# Reading a nanobody interface on YoaB

The target is YoaB, a RutC family protein from Bacillariophycidae, possibly represented here by just one domain. The site lies across several loops, a strand and a helix. The binder is a 126-residue nanobody (VHH), with recognition loops CDR1, CDR2 and CDR3.

Target sequence: MPITRLGTDANPNMASAVVHNGILTTMGVIDVTKDANLEQQAQNILDKIDALLKEGGTDKSKLLTANIWLKDIGRDFAPFNTVWQKWILPDNKPIRACVEANLAFPQLLVEIQVTAAVE

Starting nanobody: EVQLVESGGGLVQAGDSLRLSCTASGRDLEYDVVAWFRQAPGKEREFVSVIQSVIEGTDYADSVRGRFSISADSAKNTVYLQMNSLKPEDTAVYYCAVRVNDFFFSFKKESKYDHWGQGTQVTVSS

Computed backbone of the complex, before any changes:
């Protein structure tokens, strides 16, 4: 079974996404835009996920799973959900886990990883 | 408007060192993917090195790994390429390039970079 890797030289530590056995899995996607608040980081991340899905031959109508890590879930769960609800397709929602975690760099407020079906 | 200015090029002998600088206006380089590319006469532009300071990420083309070092000074909004043990095959115009907040695509593909400097000539004589 071949493994297709996207963005293999975009980060020295990881690929941006892999496709294996009809499933695309993204890296944990972050946004480092200067002074971006939670909503801005979330939207930028979701735009990057759209681009990764498209590069992998799929789209958000085929999402399977989503993992969301928030730096401060008490503050940010509601505003994150507002951005998230506008982005997802109501008839094609992924399963989701949203939890609190310290993230790799101090400016990061959210990190998102998804899987999607590929034909 | 984003402007990138390279400097520090020149004529040197094999084995010498040079340090190139890329200074920006219109953007804060700390948050961007910043790369060096080079183009030798009659050849396609090739990737040399990349830095993203926010995540402390760096990488190099195999041909320069161990000899070149990329770094940044956020206070001066400047990225440096320290080039040691220079060889005649390092002769090229060196370009600084910036990709805005898009590190999930290949940093080695020049088509993924949004802004480019005008280049600085490095010539290494044998």
């Amino acid at each position: 079974m071949p493994i297709t890797r996207l963005g293999t030289d975009a980060n020295p530590n990881m690929a941006s996404a892999v496709v294996h056995n009809g499933i695309l899995t993204t890296m944990g996607v972050i946004d480092v835009t200067k002074d971006a608040n939670l909503e801005q980081q979330a939207q930028n991340i979701l735009d990057k996920i759209d681009a990764l899905l498209k590069e992998g031959g799929t789209d958000k109508s085929k999402l399977l799973t989503a993992n969301i890590w928030l730096k401060d879930i008490g503050r940010d769960f509601a505003p994150f959900n507002t951005v998230w609800q506008k982005w997802i397709l109501p008839d094609n929602k992924p399963i989701r886990a949203c939890v609190e975690a310290n993230l790799a760099f101090p400016q990061l407020l959210v990190e998102i990883q998804v899987t999607a079906a590929v034909e | 408007e984003v402007q990138l200015v390279e400097s520090g090029g020149g004529l040197v002998q094999a084995g010498d060192s040079l340090r190139l600088s890329c200074t920006a206006s219109g953007r804060d380089l700390e948050y961007d993917v910043v790369a060096w590319f080079r183009q030798a006469p009659g050849k396609e532009r090739e990737f040399v090195s990349v830095i993203q300071s926010v995540i402390e990420g760096t990488d190099y083309a195999d041909s320069v790994r161990g000899r070149f070092s990329i770094s940044a000074d956020s206070a001066k909004n400047t990225v440096y390429l320290q080039m040691n043990s220079l060889k005649p095959e390092d002769t090229a115009v060196y370009y600084c390039a910036v990709r805005v907040n898009d590190f999930f695509f290949s940093f080695k593909k020049e088509s993924k970079y949004d802004h480019w400097g005008q280049g600085t000539q490095v010539t290494v004589s044998s």

Every structure and outcome here is a computational prediction, and none has been measured. Numbering runs sequentially along each chain and follows no antibody scheme. All swaps are in the binder, and each variant is built on and compared with the incumbent, the best design so far.

## 1. p.Val54Ile/p.Asp59Trp/p.Phe104Ile

The starting design has no reliable pose, so the old residues have no assignable contacts. The predicted result is a large gain in binding, and this variant becomes the incumbent.

In CDR2, Ile54 rests against target Val32 and Gln107, and Trp59 against target Asn11 and Pro12. In CDR3, Ile104 meets target Lys48 and Leu52. These nonpolar side chains plausibly anchor three separate patches, though their contributions cannot be separated.

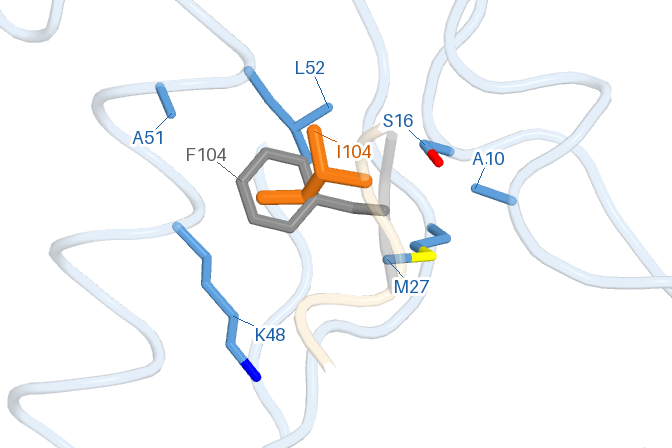
The p.Phe104Ile swap near target Lys48, Ala51 and Leu52, with the old side chain gray, the new one orange and target residues blue. Throughout, dashed lines are the polar contacts of just the one model drawn; a bond that most other predictions lack is treated as absent in the text.

## 2. p.Asp102Pro/p.Phe105Val/p.Ser106Arg

Binder Asp102 grazes target Lys48, while binder Phe105 and Ser106 brush target Ala10, the serine also Asp9. The model says these swaps likely diminish binding greatly.

No credible pose remains. Even lightly touching residues may matter, perhaps by shaping CDR3.

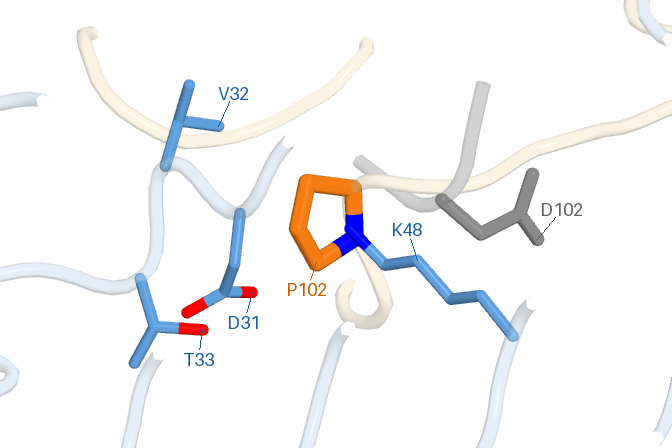
The p.Asp102Pro swap beside target Asp31, Val32 and Lys48.

## 3. p.Tyr31Trp

Binder Tyr31, in CDR1, lies against target Lys34. With tryptophan, modelled binding drops.

The new ring sits on target Gln107, and binder Ser106 gains a hydrogen bond to target Asp9. However, binder Ile54 loses target Gln107, and binder Phe107 loses target Asn11. The bigger ring may compete with Ile54 in this pose.

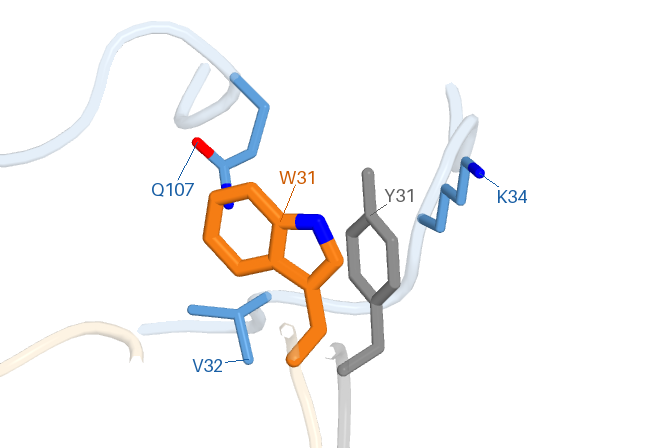
The p.Tyr31Trp swap with target Val32, Lys34 and Gln107.

## 4. p.Asp102Ser/p.Ser106Leu/p.Phe107Gly/p.Lys108Arg

Binder Asp102 and Ser106 make only glancing contacts. Binder Phe107 covers target Asp9, Ala10 and Asn11 and shares a backbone hydrogen bond with Asp9, to which binder Lys108 forms a salt bridge. With these swaps, the predicted complex is far weaker.

The model cannot place the nanobody reliably. Arginine keeps the charge, but glycine removes a ring and may loosen the backbone.

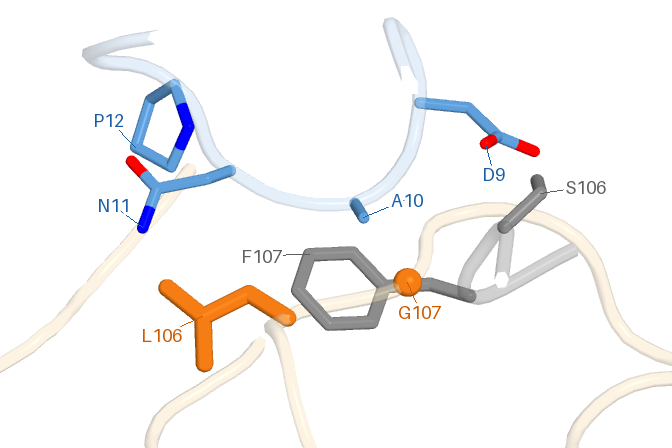
The p.Phe107Gly/p.Ser106Leu swaps along target Asp9 to Pro12.

## 5. p.Ile55Leu/p.Ile104Gln/p.Phe105Asn

Binder Ile55 touches target Phe105, binder Ile104 lies on target Lys48 and Leu52, and binder Phe105 skims target Ala10. The computed result is a large loss against the incumbent.

The pose becomes uncertain. Two polar amides probably make poor substitutes for nonpolar groups near the helix.

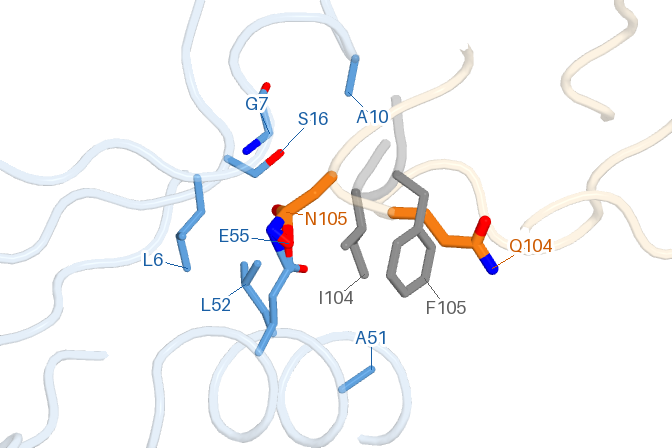
The p.Ile104Gln/p.Phe105Asn swaps near target Ala10, Leu52 and Glu55.

## 6. p.Tyr31His/p.Asp102Asn/p.Ser106His

These binder positions respectively meet target Lys34, graze Lys48, and brush Asp9 and Ala10. According to the model, binding likely falls steeply.

No dependable pose emerges. Removing the negative charge near target Lys48 is one possible cause among three.

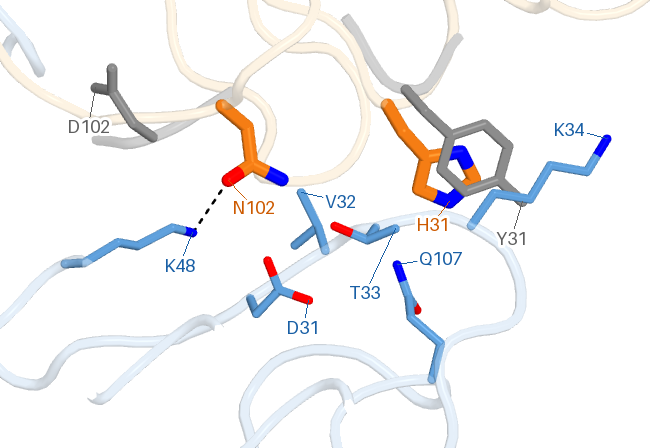
The p.Tyr31His/p.Asp102Asn swaps with target Val32, Lys34 and Lys48.

## 7. p.Phe103Pro

Binder Phe103 nestles against target Ile30 and Val32, and its backbone hydrogen-bonds to target Ser16. With proline, predicted binding rises, giving a new incumbent.

Pro103 only grazes target Ala10. Binder Asn101 also loses target Val32, and binder Phe107 loses target Asn11. These lost contacts do not explain a gain. Proline restricts the backbone and may set CDR3 in a shape that suits its neighbours.

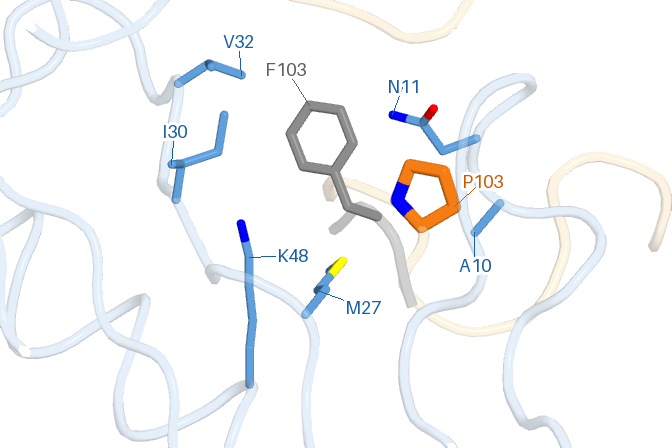
The p.Phe103Pro swap near target Ala10, Ile30 and Val32.

## 8. p.Phe107Ile

Binder Phe107 lies over target Asp9 and Ala10, with its backbone bonded to that of Asp9. With isoleucine, the modelled complex is essentially no different, so the incumbent stays.

The packing goes but the hydrogen bond survives, suggesting that the backbone matters more here than the ring.

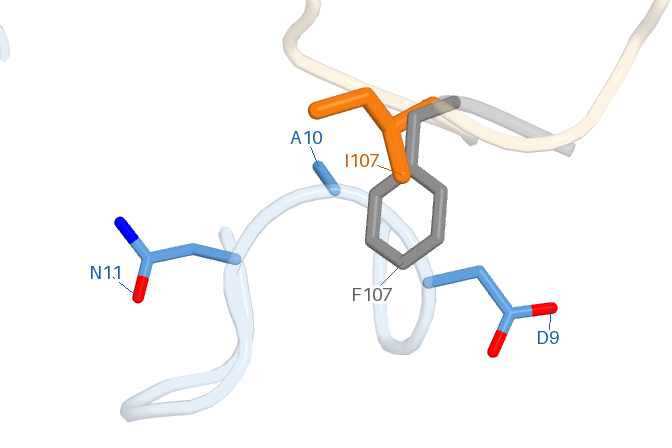
The p.Phe107Ile swap beside target Asp9, Ala10 and Asn11.

## 9. p.Tyr31Trp

Binder Tyr31 still rests on target Lys34, now in a design carrying Pro103. The predicted result is rough parity, and the swap is not kept.

Trp31 spreads across target Val32, Thr33, Lys34 and Gln107 without costing other contacts. Its earlier penalty therefore seems to depend on the rest of the binder, and broader contact alone does not ensure a gain.

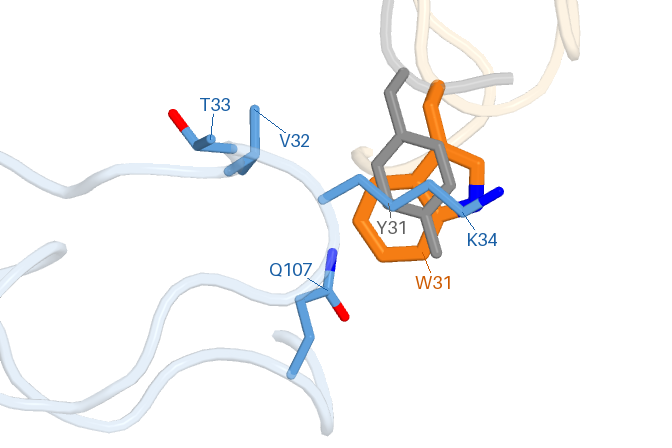
The p.Tyr31Trp swap with target Val32, Thr33, Lys34 and Gln107.

## 10. p.Gln52Arg

Binder Gln52 just reaches target Val32. The model says arginine likely has little effect on binding, and the incumbent stands.

Arg52 skims target Ala10 and Val32 but forms no salt bridge, which may explain why its charge adds nothing.

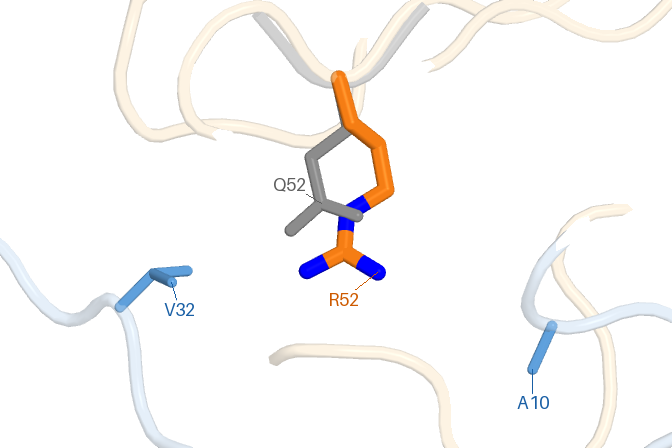
The p.Gln52Arg swap near target Ala10 and Val32.

## 11. p.Asp28Leu/p.Tyr31Phe/p.Asp102Ser/p.Ile104Val

Binder Asp28 forms a salt bridge with target Lys34, which binder Tyr31 also touches. Binder Asp102 now pairs with target Lys48, despite the nearby like charge of target Asp31. Binder Ile104 contacts target Lys48 and Leu52, its backbone bonding to Ser16. After the swaps, computed binding drops sharply.

No trustworthy pose is found. Removing two salt bridges while shortening a nonpolar anchor is a plausible cause.

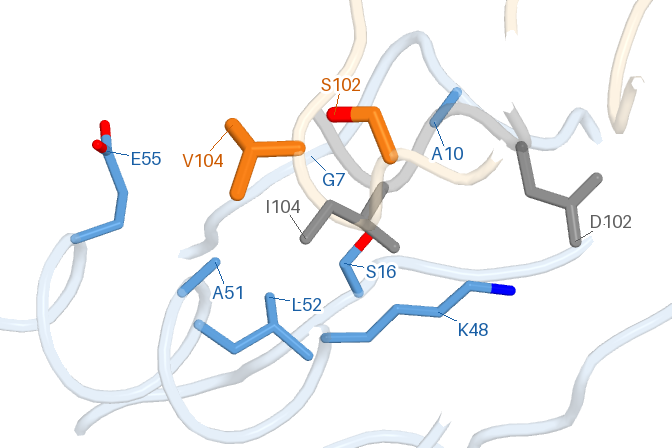
The p.Ile104Val/p.Asp102Ser swaps near target Ser16, Lys48 and Leu52.

## 12. p.Tyr31Gly/p.Phe105Trp/p.Ser106Leu

Binder Tyr31 meets target Lys34, and binder Ser106 brushes target Asp9 and Ala10. Binder Phe105 now lies on the target helix at Ala51, Leu52 and Glu55. With these swaps, the predicted complex is much weaker.

The placement is unreliable. Glycine gives up the CDR1 ring, while the two larger side chains may crowd CDR3.

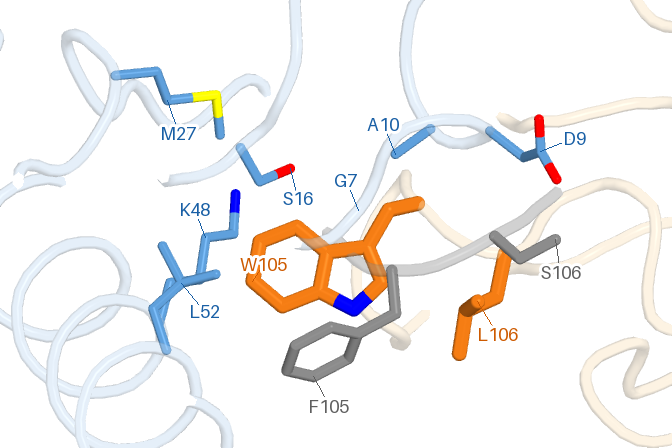
The p.Phe105Trp/p.Ser106Leu swaps, laid onto the earlier design's pose, near target Asp9, Ala10 and Leu52.

## 13. p.Trp59Thr/p.Asp102Leu/p.Pro103Val

Binder Trp59 covers target Asp9, Asn11 and Pro12. Binder Asp102 pairs with target Lys48, and binder Pro103 grazes target Ala10. The modelled result is a heavy loss.

No convincing pose survives. A broad ring, a salt bridge and a backbone restraint vanish together, and any could be responsible.

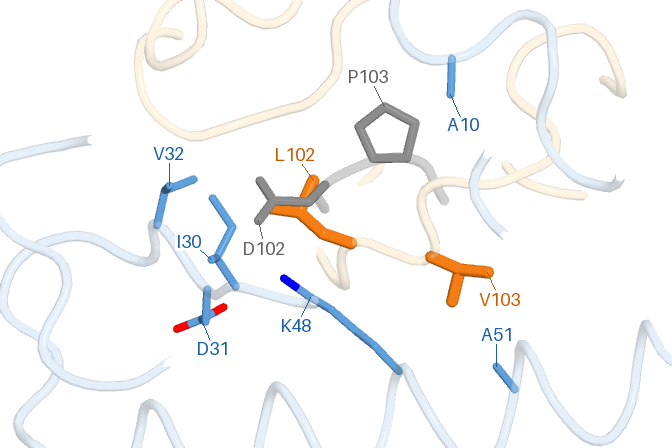
The p.Asp102Leu/p.Pro103Val swaps near target Ala10, Val32 and Lys48.

## 14. p.Gln52Glu/p.Ile54Tyr/p.Thr58Asn

Binder Ile54 sits against target Val32 and Gln107, while binder Gln52 and Thr58 lightly touch target Val32 and Pro12 respectively. By the model's account, binding likely suffers greatly.

Tyr54 keeps target Val32 but trades Gln107 for target Phe105. Glu52 skims target Ala10 and Asn11, and Asn58 makes no lasting contact. Binder Tyr31 leaves target Lys34 for Val32 and Gln107, so the bulkier Tyr54 may be rearranging this patch.

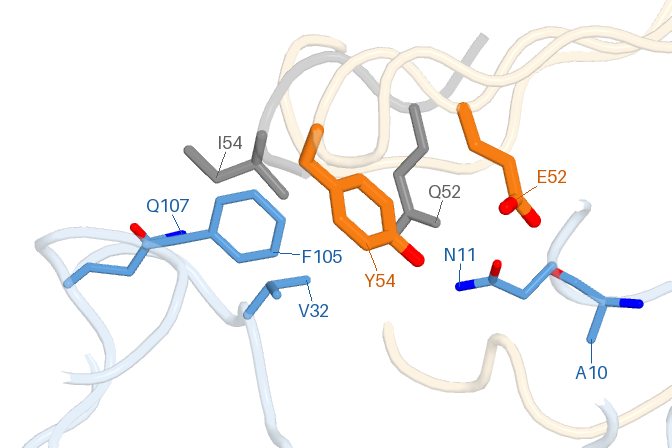
The p.Ile54Tyr/p.Gln52Glu swaps with target Ala10, Val32, Phe105 and Gln107.

## 15. p.Tyr31Trp/p.Ile55Leu/p.Gly57Ile/p.Phe107Ile

Binder Tyr31 touches target Lys34, binder Ile55 touches target Phe105, and binder Gly57 has no stable contact. Binder Phe107 lies along target Asp9 and Ala10. With all four swaps, predicted binding rises, and this variant becomes the incumbent.

Trp31 spans target Val32 to Lys34 plus Gln107. Leu55 adds target Ile30 and Val32, and Ile57 reaches target Pro12. Ile107 keeps the backbone bond and touches target Ala10, while binder Asp102 gains target Val32. Trp31 and Ile107 were each neutral alone, so the added nonpolar contact in CDR2 may be responsible, although the swaps could cooperate.

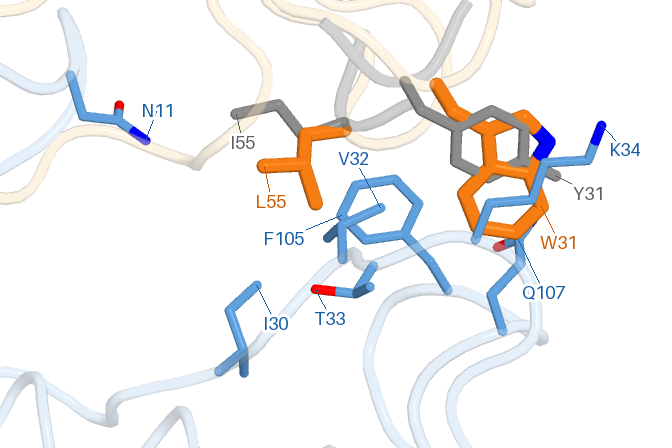
The p.Tyr31Trp/p.Ile55Leu swaps with target Ile30, Val32, Lys34 and Phe105.

## 16. p.Ile54Pro/p.Ile104Met/p.Phe105Arg/p.Lys108His

Binder Ile54 contacts target Val32 and Gln107, binder Ile104 and Phe105 lie on the target helix, and binder Lys108 pairs with target Asp9. With these swaps, the computed complex is far weaker.

The model settles on no pose. Arginine may suit target Leu52 poorly, and mostly uncharged histidine would probably weaken the salt bridge.

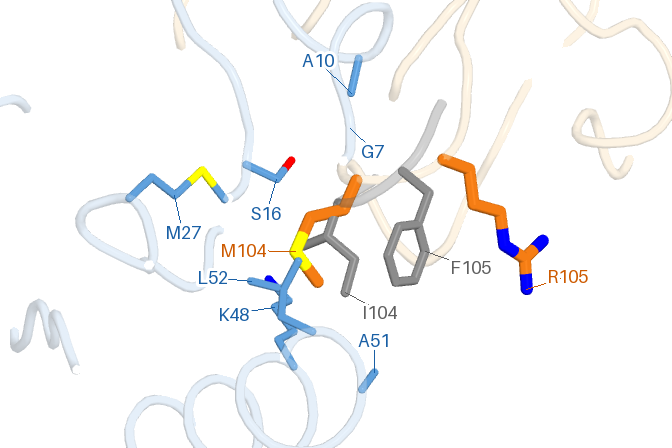
The p.Ile104Met/p.Phe105Arg swaps near target Lys48, Ala51 and Leu52.

## 17. p.Leu55Asn/p.Asp102Glu/p.Phe105Thr

Binder Leu55 touches target Ile30, Val32 and Phe105. Binder Asp102 pairs with target Lys48 and hydrogen-bonds to the backbone of target Val32. Binder Phe105 covers target Ala51, Leu52 and Glu55. The predicted result is a large loss.

Asn55 loses target Ile30, Glu102 merely grazes target Lys48, and Thr105 only skims the helix and nearby loop. Binder Ser106 gains a hydrogen bond to target Asp9, but binder Lys108 loses its salt bridge there. Keeping the charge at binder position 102 is apparently not enough in this combination.

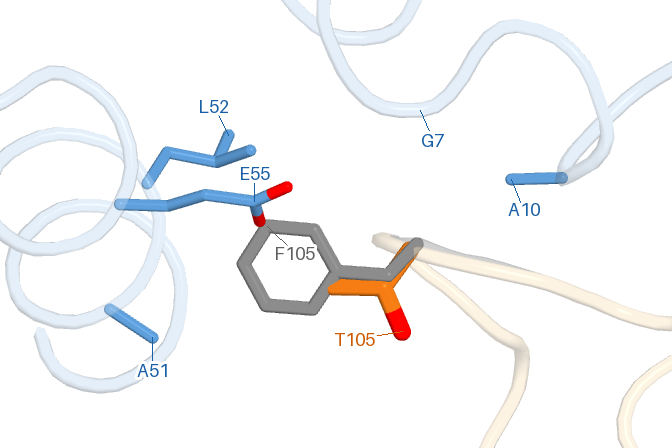
The p.Phe105Thr swap near target Ala51, Leu52 and Glu55.

## What the predictions favor

The best design is variant 15, which carries forward the swaps of variants 1 and 7. It has a confidently modelled interface and is predicted to bind far better than the start.

Final nanobody: EVQLVESGGGLVQAGDSLRLSCTASGRDLEWDVVAWFRQAPGKEREFVSVIQSILEITWYADSVRGRFSISADSAKNTVYLQMNSLKPEDTAVYYCAVRVNDPIFSIKKESKYDHWGQGTQVTVSS

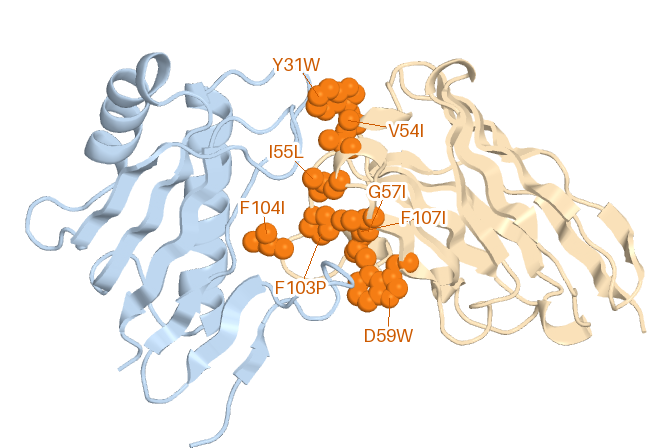
The final complex, with the target pale blue, the binder pale orange and side chains that differ from the start as orange spheres.

The predictions favor nonpolar cover on three patches. Binder Ile54, Leu55 and Trp31 gather around target Val32, with binder Leu55 and Glu56 against target Phe105. Binder Ile57 and Trp59 meet target Pro12. Binder Ile104 and Phe105 lie on the helix around target Leu52.

They also favor complementary charges: binder Asp28 with target Lys34, binder Asp102 with target Lys48, and binder Lys108 with target Asp9. In CDR3, proline is preferred to phenylalanine at 103, and the backbones of binder 104 and 107 bond to target Ser16 and Asp9. Binder position 107 accepts phenylalanine or isoleucine, and 52 accepts glutamine or arginine.

The changes to avoid are replacing binder Asp102, Phe105 or Lys108, enlarging binder Ser106, and putting polar groups on the nonpolar patches. Every such variant fares far worse in the model, though each carries several swaps, so the cost of any single one remains uncertain.